# Nanobody mutations against a DUF4325 domain-containing protein

The target was a DUF4325 domain-containing protein from the Parcubacteria group, and the sequence used may represent one domain of it.

Target sequence: MGKTFIFNKERRGFYERMFRGINFLNFMIIELKKFGLTLTSRDDGREALAAFKPSLNNVSEHETIEIHFSGVNTFSPSWGDEFITPLFQIFGERLILVDMNNLSVQATINLLERIHKIKFNVA

Starting nanobody (VHH): QVQLVESGGGLVQPGGRLRLSCAASGFTKPPYRMQWYRQSPGTERELVAAIYLSGGRTDYGDSVKGRFTISRDNAKTTVYLEMNSLKPEDTATYYCSAHLRGKYYWGRGTQVTVSS

The two are predicted to dock like this:
């Protein structure tokens, strides 16, 4: 084997038909830049999660959700607290934070960890 | 490039034990999670056990909880599956897998057969 399968929601039906009989891994990648590059409004964060919540039902038991911060210029505690914190409450260790090179992102995630007394999985 | 090589499979009697190993190489960054899946003929792959390499948290499929233990070495290049109290229903090909940046990497599998 050794081959890599990459699944995203836009191509899920295609992969299911193409790979009949293969165990289908339903994990998820959320690219935060698709909500904007300056993520600072609490209300916007709440609405982003609400709009995304129906898609969460597609994640298979035991599979992961990756949050990708690539491309995000500003990320505030208010936005993060309405989007990231509830996802951690649902997924726990299965929530993986990726591409956290931006200092605003690092500062916000560190603050959320302190406020909520939690430790995120950071890649 | 990336390679996952399983070893330790074999034939064992019910109630027996085995230890599977998976050696990972070719990763430039550590995987987020490594795991074991298994598959019997005519069935879909199911998760057996997973370990998150940051923090060391583990997860198990319901059918093996309490009997199997996943662990890793300090260098995070090898993961293990300790399999105790083996049952005929555990007969399957066991696959090592690693998850990194939205990709799952797979080994070629090692056969475990539990039979009288």
């Amino acid at each position: 084997m050794g081959k890599t399968f990459i699944f995203n929601k836009e191509r899920r039906g295609f992969y299911e038909r193409m790979f009949r009989g293969i165990n289908f891994l339903n994990f998820m990648i959320i690219e935060l830049k698709k909500f904007g590059l300056t993520l600072t409004s609490r209300d916007d964060g709440r609405e982003a999660l609400a709009a995304f919540k129906p898609s969460l039902n597609n994640v298979s038991e035991h599979e992961t959700i990756e949050i990708h911060f690539s491309g995000v210029n500003t990320f505030s505690p208010s936005w993060g607290d309405e989007f990231i914190t509830p996802l951690f409450q649902i997924f726990g260790e299965r929530l993986i934070l990726v591409d956290m090179n931006n200092l605003s992102v690092q500062a916000t995630i560190n603050l959320l960890e302190r406020i909520h007394k939690i430790k995120f999985n950071v890649a | 490039q990336v390679q996952l090589v399983e070893s330790g499979g074999g034939l064992v009697q019910p109630g027996g034990r085995l230890r599977l190993s998976c050696a990972a190489s070719g990763f430039t960054k550590p995987p987020y999670r490594m795991q074991w899946y298994r598959q019997s003929p005519g069935t879909e792959r199911e998760l057996v056990a997973a370990i998150y390499l940051s923090g060391g948290r583990t997860d198990y499929g319901d059918s093996v909880k309490g009997r199997f233990t996943i662990s890793r070495d300090n260098a995070k290049t090898t993961v293990y599956l300790e399999m105790n109290s083996l049952k005929p229903e555990d007969t399957a090909t066991y696959y090592c897998s690693a998850h990194l940046r939205g990709k799952y990497y797979w080994g070629r599998g090692t056969q475990v057969t539990v039979s009288s």

The site combined strands and loops. Target strands presented hydrophobic I6, F27, I96 and V98 along with polar T64 and E66, while loops supplied L25, H62, E93 and R94. The nanobody engaged this surface with all three CDRs and part of its framework. Residues are numbered sequentially along each chain, not by an antibody scheme.

All structures were computed, and every binding outcome is a prediction from a modelled interface, not a measurement. Each design was made from the incumbent, the best design up to that point, and compared with it.

## Y52A

Y52 in the binder's CDR2 packed against target E93 and R94. Replacing it with alanine was disfavored by the calculation, and the starting design remained the incumbent. The variant had no reliable pose. A methyl group probably could not cover the long side chains on which the ring had rested.

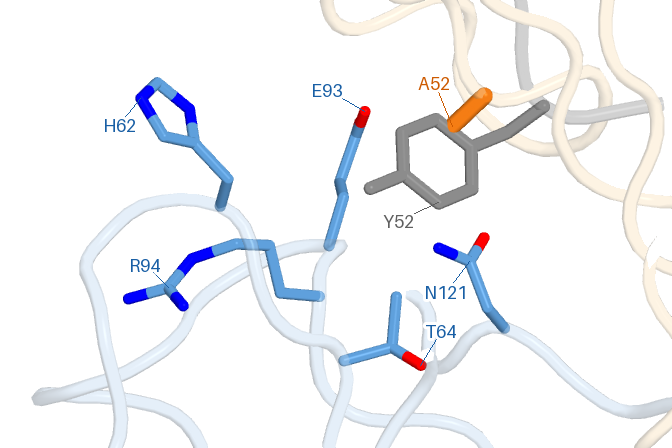
Y52A near target T64, E93 and R94, with the old side chain in gray, the new one in orange and target residues in blue. Each close-up shows one of several predicted models, with close polar atoms joined by dashes; the discussion ignores those that don't recur across predictions.

## R57G and L100S

Binder R57 in CDR2 packed against target E93, whereas L100 in CDR3 had no persistent target contact. With glycine and serine in their places, predicted binding was greatly improved, and this design became the incumbent.

G57 only grazed target E93, and S100 made no lasting contact. Elsewhere, binder Y32 gained hydrogen bonds to target T64 and E66 and packing on T64, while losing contact with V98. Binder H99 stopped packing on target T64 and E66. Smaller side chains may have let the loops settle in a way that suited Y32, but neither mutation was tested alone.

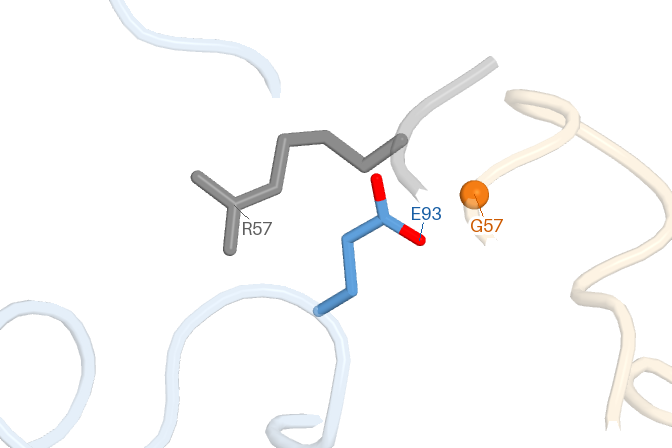
R57G beside target E93.

## R33T and S54W

In CDR1, binder R33 hydrogen-bonded to the backbone of target H62 and packed on T64. S54 in CDR2 lay in marginal contact with target N121. Introducing threonine and tryptophan was predicted to be very harmful, and the pair was discarded.

No dependable pose emerged. Threonine probably lacked the reach of arginine, and tryptophan may have been too bulky for the edge of the site. The two effects could not be separated.

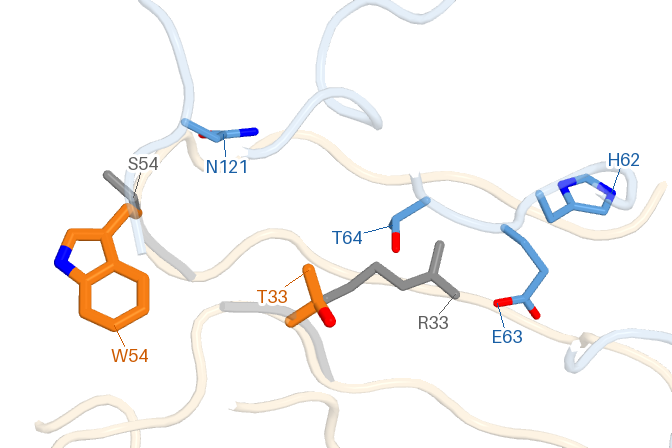
R33T and S54W overlaid on the incumbent's pose, with target H62, E63, T64 and N121.

## Y52I and Y105S

This design replaced two binder tyrosines: Y52, which lay against target E93 and R94, and Y105 in CDR3, which packed on target T4 and I6. The modelled interface deteriorated sharply, and neither mutation was kept.

The variant could not be placed with confidence. Branched isoleucine is a poor copy of a flat ring, and serine offers little surface to cover target I6, so packing may have suffered in both places.

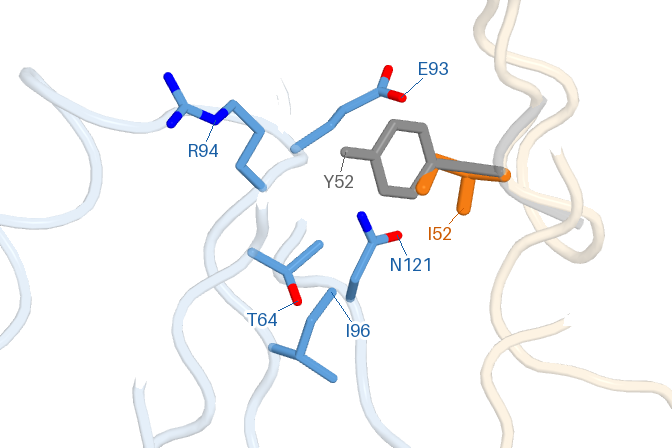
Y52I overlaid on the incumbent's pose, near target T64, E93 and R94.

## Y52D and D59T

Both mutations fell in CDR2, where binder Y52 packed on target E93 and R94, and D59 both hydrogen-bonded to and packed on target H62. The calculation strongly disfavored the combination, leaving the incumbent in place.

The model gave no trustworthy pose. Aspartate at 52 removed the ring and would have brought negative charge near target E93. Threonine at 59 may also have been unable to keep the hydrogen bond to the histidine.

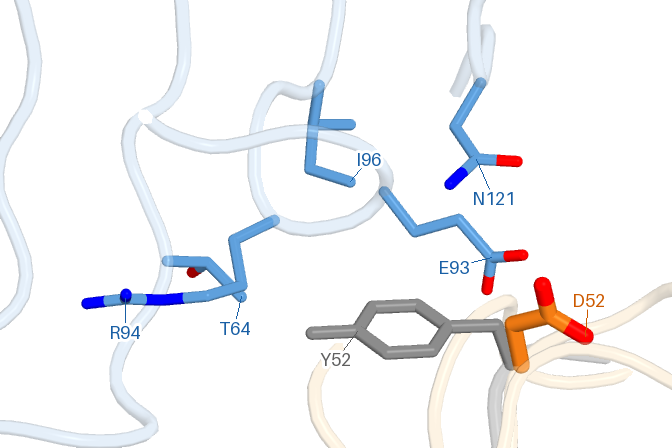
Y52D overlaid on the incumbent's pose, near target E93, R94 and I96.

## R101Y and Y104W

In CDR3, binder R101 packed on target V98 and formed a salt bridge with D99. Binder Y104 packed on target F7, L25 and F27, hydrogen-bonded to E63, and made a backbone-to-backbone hydrogen bond with F7. With tyrosine at 101 and tryptophan at 104, predicted binding was greatly reduced, and the design was set aside.

Its pose was uncertain. The new rings may have crowded the loop against the target, although the contacts did not identify a cause.

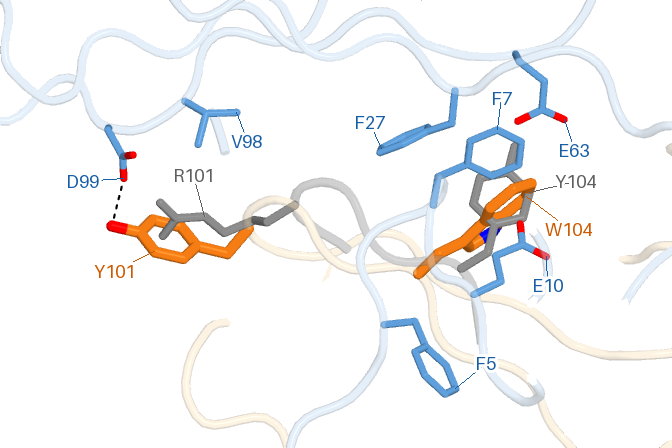
R101Y and Y104W with target F7, F27, E63, V98 and D99.

## K103S

Binder K103 in CDR3 packed against target I6 and N8. Shortening it to serine was favored by the calculation, and the design became the incumbent, carrying R57G and L100S with it.

S103 only brushed target F7, N8 and F27, and binder framework residue R45 lost its packing on target I22. These contacts did not explain the gain. One possibility is that a long, charged side chain cost more to hold beside this partly hydrophobic strand than its packing repaid.

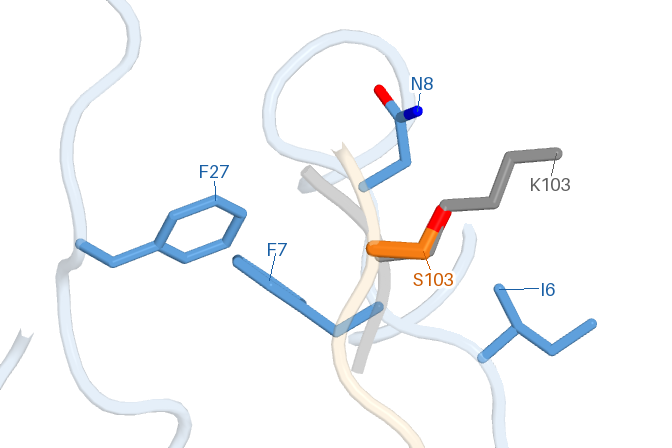
K103S with target I6, F7, N8 and F27.

## G57D and R101N

Binder G57 made only glancing contact with target E93, while R101 still lay on target V98 and paired with D99. Changing them to aspartate and asparagine was predicted to be highly harmful, so the incumbent stood.

No convincing pose was found. The new aspartate may have been repelled by target E93, and polar asparagine may have been a poor partner for V98. Either could account for the result.

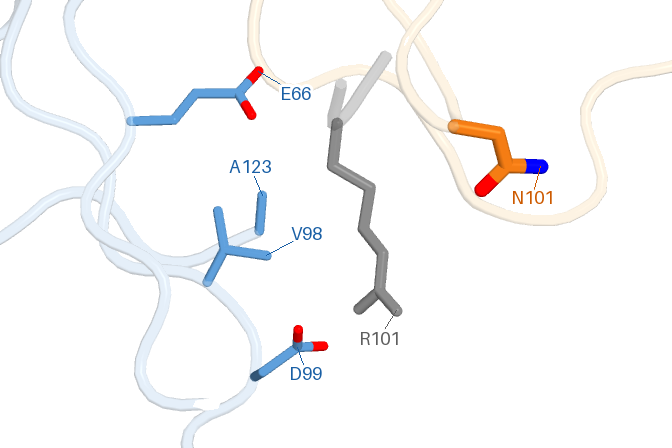
R101N overlaid on the incumbent's pose, near target V98, D99 and A123.

## Y32K and T58V

Binder Y32 in CDR1 hydrogen-bonded to target T64 and E66 and packed on both, as well as on I96 and A123. T58 in CDR2 scarcely reached target E93. After their replacement by lysine and valine, the modelled interface deteriorated severely, and both mutations were dropped.

The pose was unresolved. Lysine could in principle pair with target E66, but it lacks a ring to spread over the neighboring nonpolar surface. That loss is the likelier cause, though T58V was not tested separately.

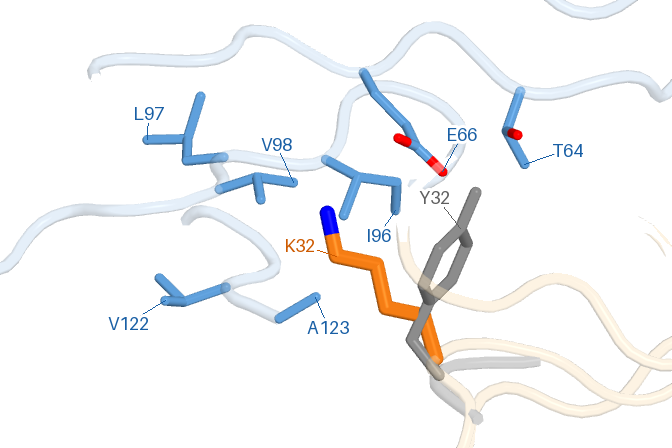
Y32K overlaid on the incumbent's pose, with target T64, E66, I96 and A123.

## Y32F and D59Y

Here binder Y32, with its hydrogen bonds to target T64 and E66, became phenylalanine, and D59, hydrogen-bonded to target H62, became tyrosine. The pair was heavily disfavored by the calculation and was not retained.

No pose could be assigned confidently. Phenylalanine kept the ring but lacked the hydroxyl for hydrogen bonding, while tyrosine at 59 replaced a compact carboxylate with a bulky group. Polar contacts may therefore have been lost at both positions.

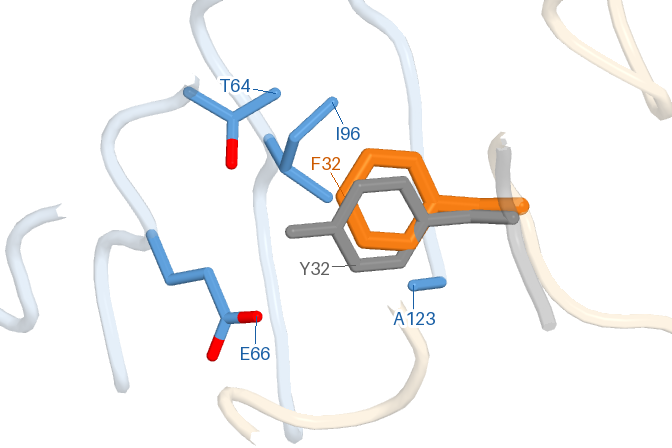
Y32F overlaid on the incumbent's pose, with target T64, E66, I96 and A123.

## R33H

In the incumbent, binder R33 hydrogen-bonded to the backbone of target H62, formed a salt bridge with E63 and packed on T64. Histidine at this position greatly reduced predicted binding and was rejected.

The variant had no well-defined pose. Because the mutation stood alone, it showed that the model was sensitive to this position. Histidine is shorter than arginine and usually neutral, and probably could not reach the same partners.

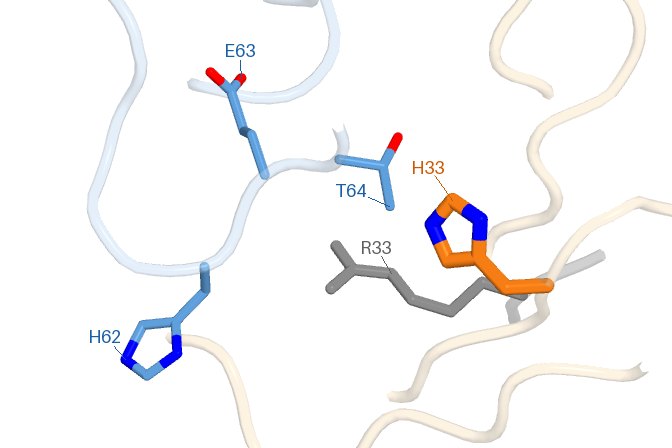
R33H with target H62, E63 and T64.

## H99I and S100Y

These mutations were adjacent in CDR3, where binder H99 packed on target F27 and S100 lightly touched target E66. Isoleucine and tyrosine together were predicted to be very harmful, and the incumbent was unchanged.

The calculation did not settle on a pose. Isoleucine removed a polar ring from beside target F27, and tyrosine added bulk where serine had needed little room. Either may have disturbed the loop's fit.

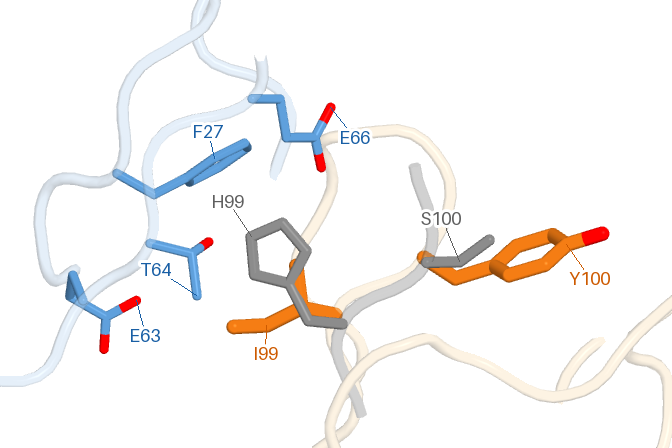
H99I and S100Y overlaid on the incumbent's pose, with target F27, E63, T64 and E66.

## Y32L and G57L

Leucine was introduced at binder Y32, which contacted target T64, E66, I96 and A123, and at G57, on the fringe of target E93. Predicted binding fell steeply, and the design was not carried forward.

A reliable pose was again absent. Leucine could offer hydrophobic packing at 32, but no side-chain hydrogen bonds. All three replacements of Y32 had fared badly, consistent with a need for both ring and hydroxyl, although each came with a second mutation.

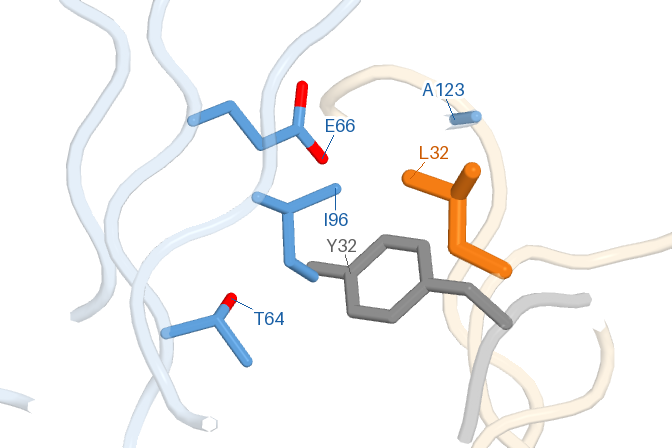
Y32L with target T64, E66, I96 and A123.

## Y52F

Binder Y52 packed on target E93 in the incumbent, and phenylalanine removed only its hydroxyl. The calculation disfavored this mutation, so tyrosine was kept.

F52 packed on target T64, E93 and R94, and binder R45 regained contact with target I22. The broader packing did not explain the decline. The hydroxyl may suit these charged surroundings, even though no hydrogen bond from it was seen.

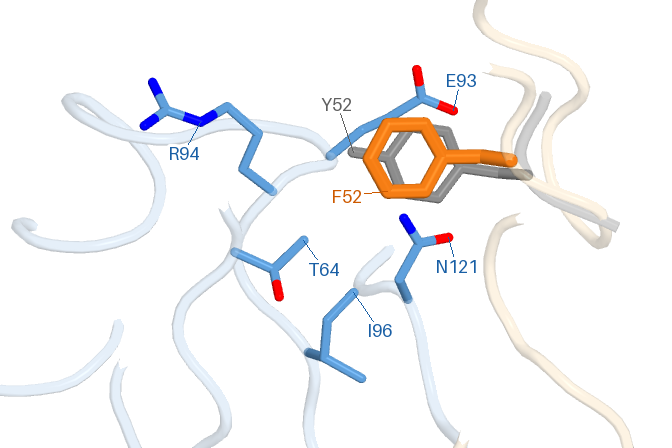
Y52F with target T64, E93 and R94.

## H99N

Binder H99, which packed on target F27, was replaced by asparagine with no other change. The modelled interface deteriorated greatly, and histidine was retained.

The binder shifted to a different pose, in which N99 packed on target A51. Asparagine can mimic some of histidine's hydrogen bonding but has no ring. Together with the earlier isoleucine design, this suggested that the imidazole helped hold CDR3 in place.

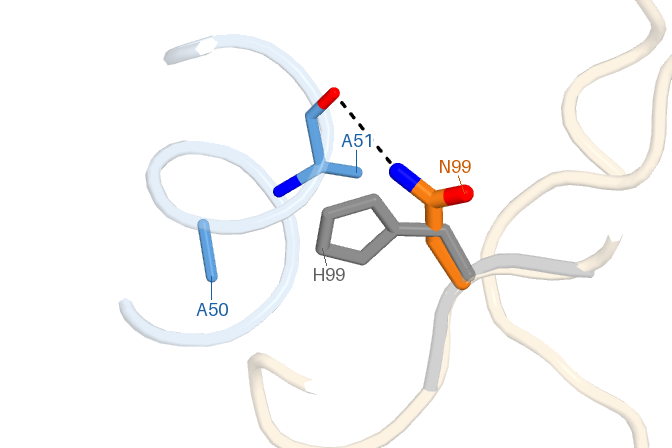
H99N with the incumbent overlaid on the variant's pose, near target A50 and A51.

## R101P and Y104E

Binder R101 packed on target V98 and formed a salt bridge with D99. Binder Y104 packed on target F7, F27 and E63, with hydrogen bonds to E63 and the F7 backbone. With proline and glutamate at these CDR3 positions, predicted binding was improved, and the design became the incumbent.

P101 packed on target V98 and A123. E104 hydrogen-bonded to target N26, including its backbone, and packed on N26 and F27. Binder Y52 gained packing on target T64, and binder H99 on target N26. Binder R33 lost its salt bridge with target E63, and framework Y37 lost its contacts with target L25 and E63.

Proline may have stiffened the loop while keeping nonpolar contact with V98, and glutamate may have anchored it at N26. Neither mutation could be credited alone, but the salt bridges to target D99 and E63 appeared dispensable in this setting.

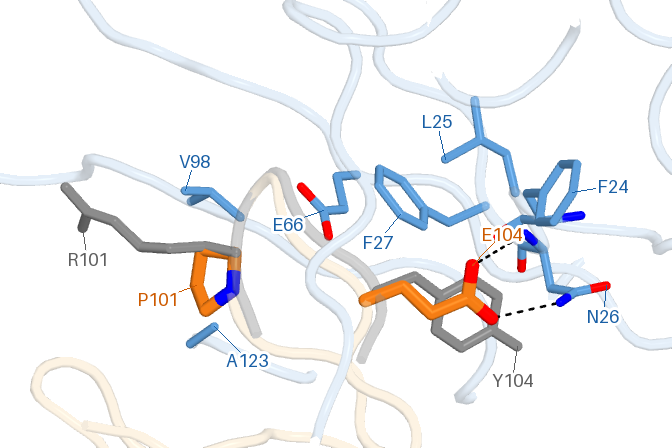
R101P and Y104E with target N26, F27, V98 and A123.

## The final design

The best design overall carried R57G, L100S, R101P, K103S and Y104E. It had a confidently modelled interface, and its predicted binding was greatly improved over the start.

Final sequence: QVQLVESGGGLVQPGGRLRLSCAASGFTKPPYRMQWYRQSPGTERELVAAIYLSGGGTDYGDSVKGRFTISRDNAKTTVYLEMNSLKPEDTATYYCSAHSPGSEYWGRGTQVTVSS

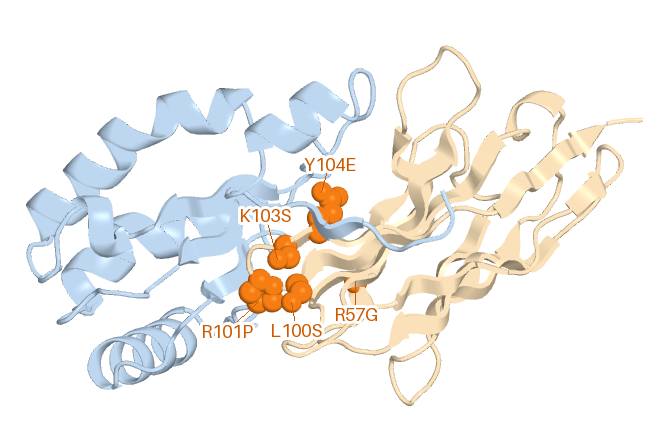
The final complex, with the target in pale blue, the binder in pale orange and side chains that differ from the start as orange spheres.

## What the target wants from a binder

The predictions favored a tyrosine at binder position 32, hydrogen-bonding to target T64 and E66 while covering I96 and A123. They also favored arginine at 33 to reach the target H62 backbone, tyrosine at 52 against target T64, E93 and R94, and histidine at 99 beside target N26, F27 and T64. Single mutations supported the choices at 33, 52 and 99, whereas the evidence for Y32, and for binder D59 as a partner of target H62, came from paired changes.

Around this core, the calculation preferred compact residues: serine at 103, and glycine at 57 together with serine at 100. It also favored proline at 101, over target V98 and A123, in combination with glutamate at 104, which joined framework Y37 in hydrogen-bonding to target N26.

The predictions argued against even conservative replacements in the core, such as Y52F, R33H and H99N. Designs that placed aspartate near target E93, or added large aromatic groups at binder positions 54, 59, 100, 101 or 104, were also disfavored, although each of those mutations was seen only alongside another.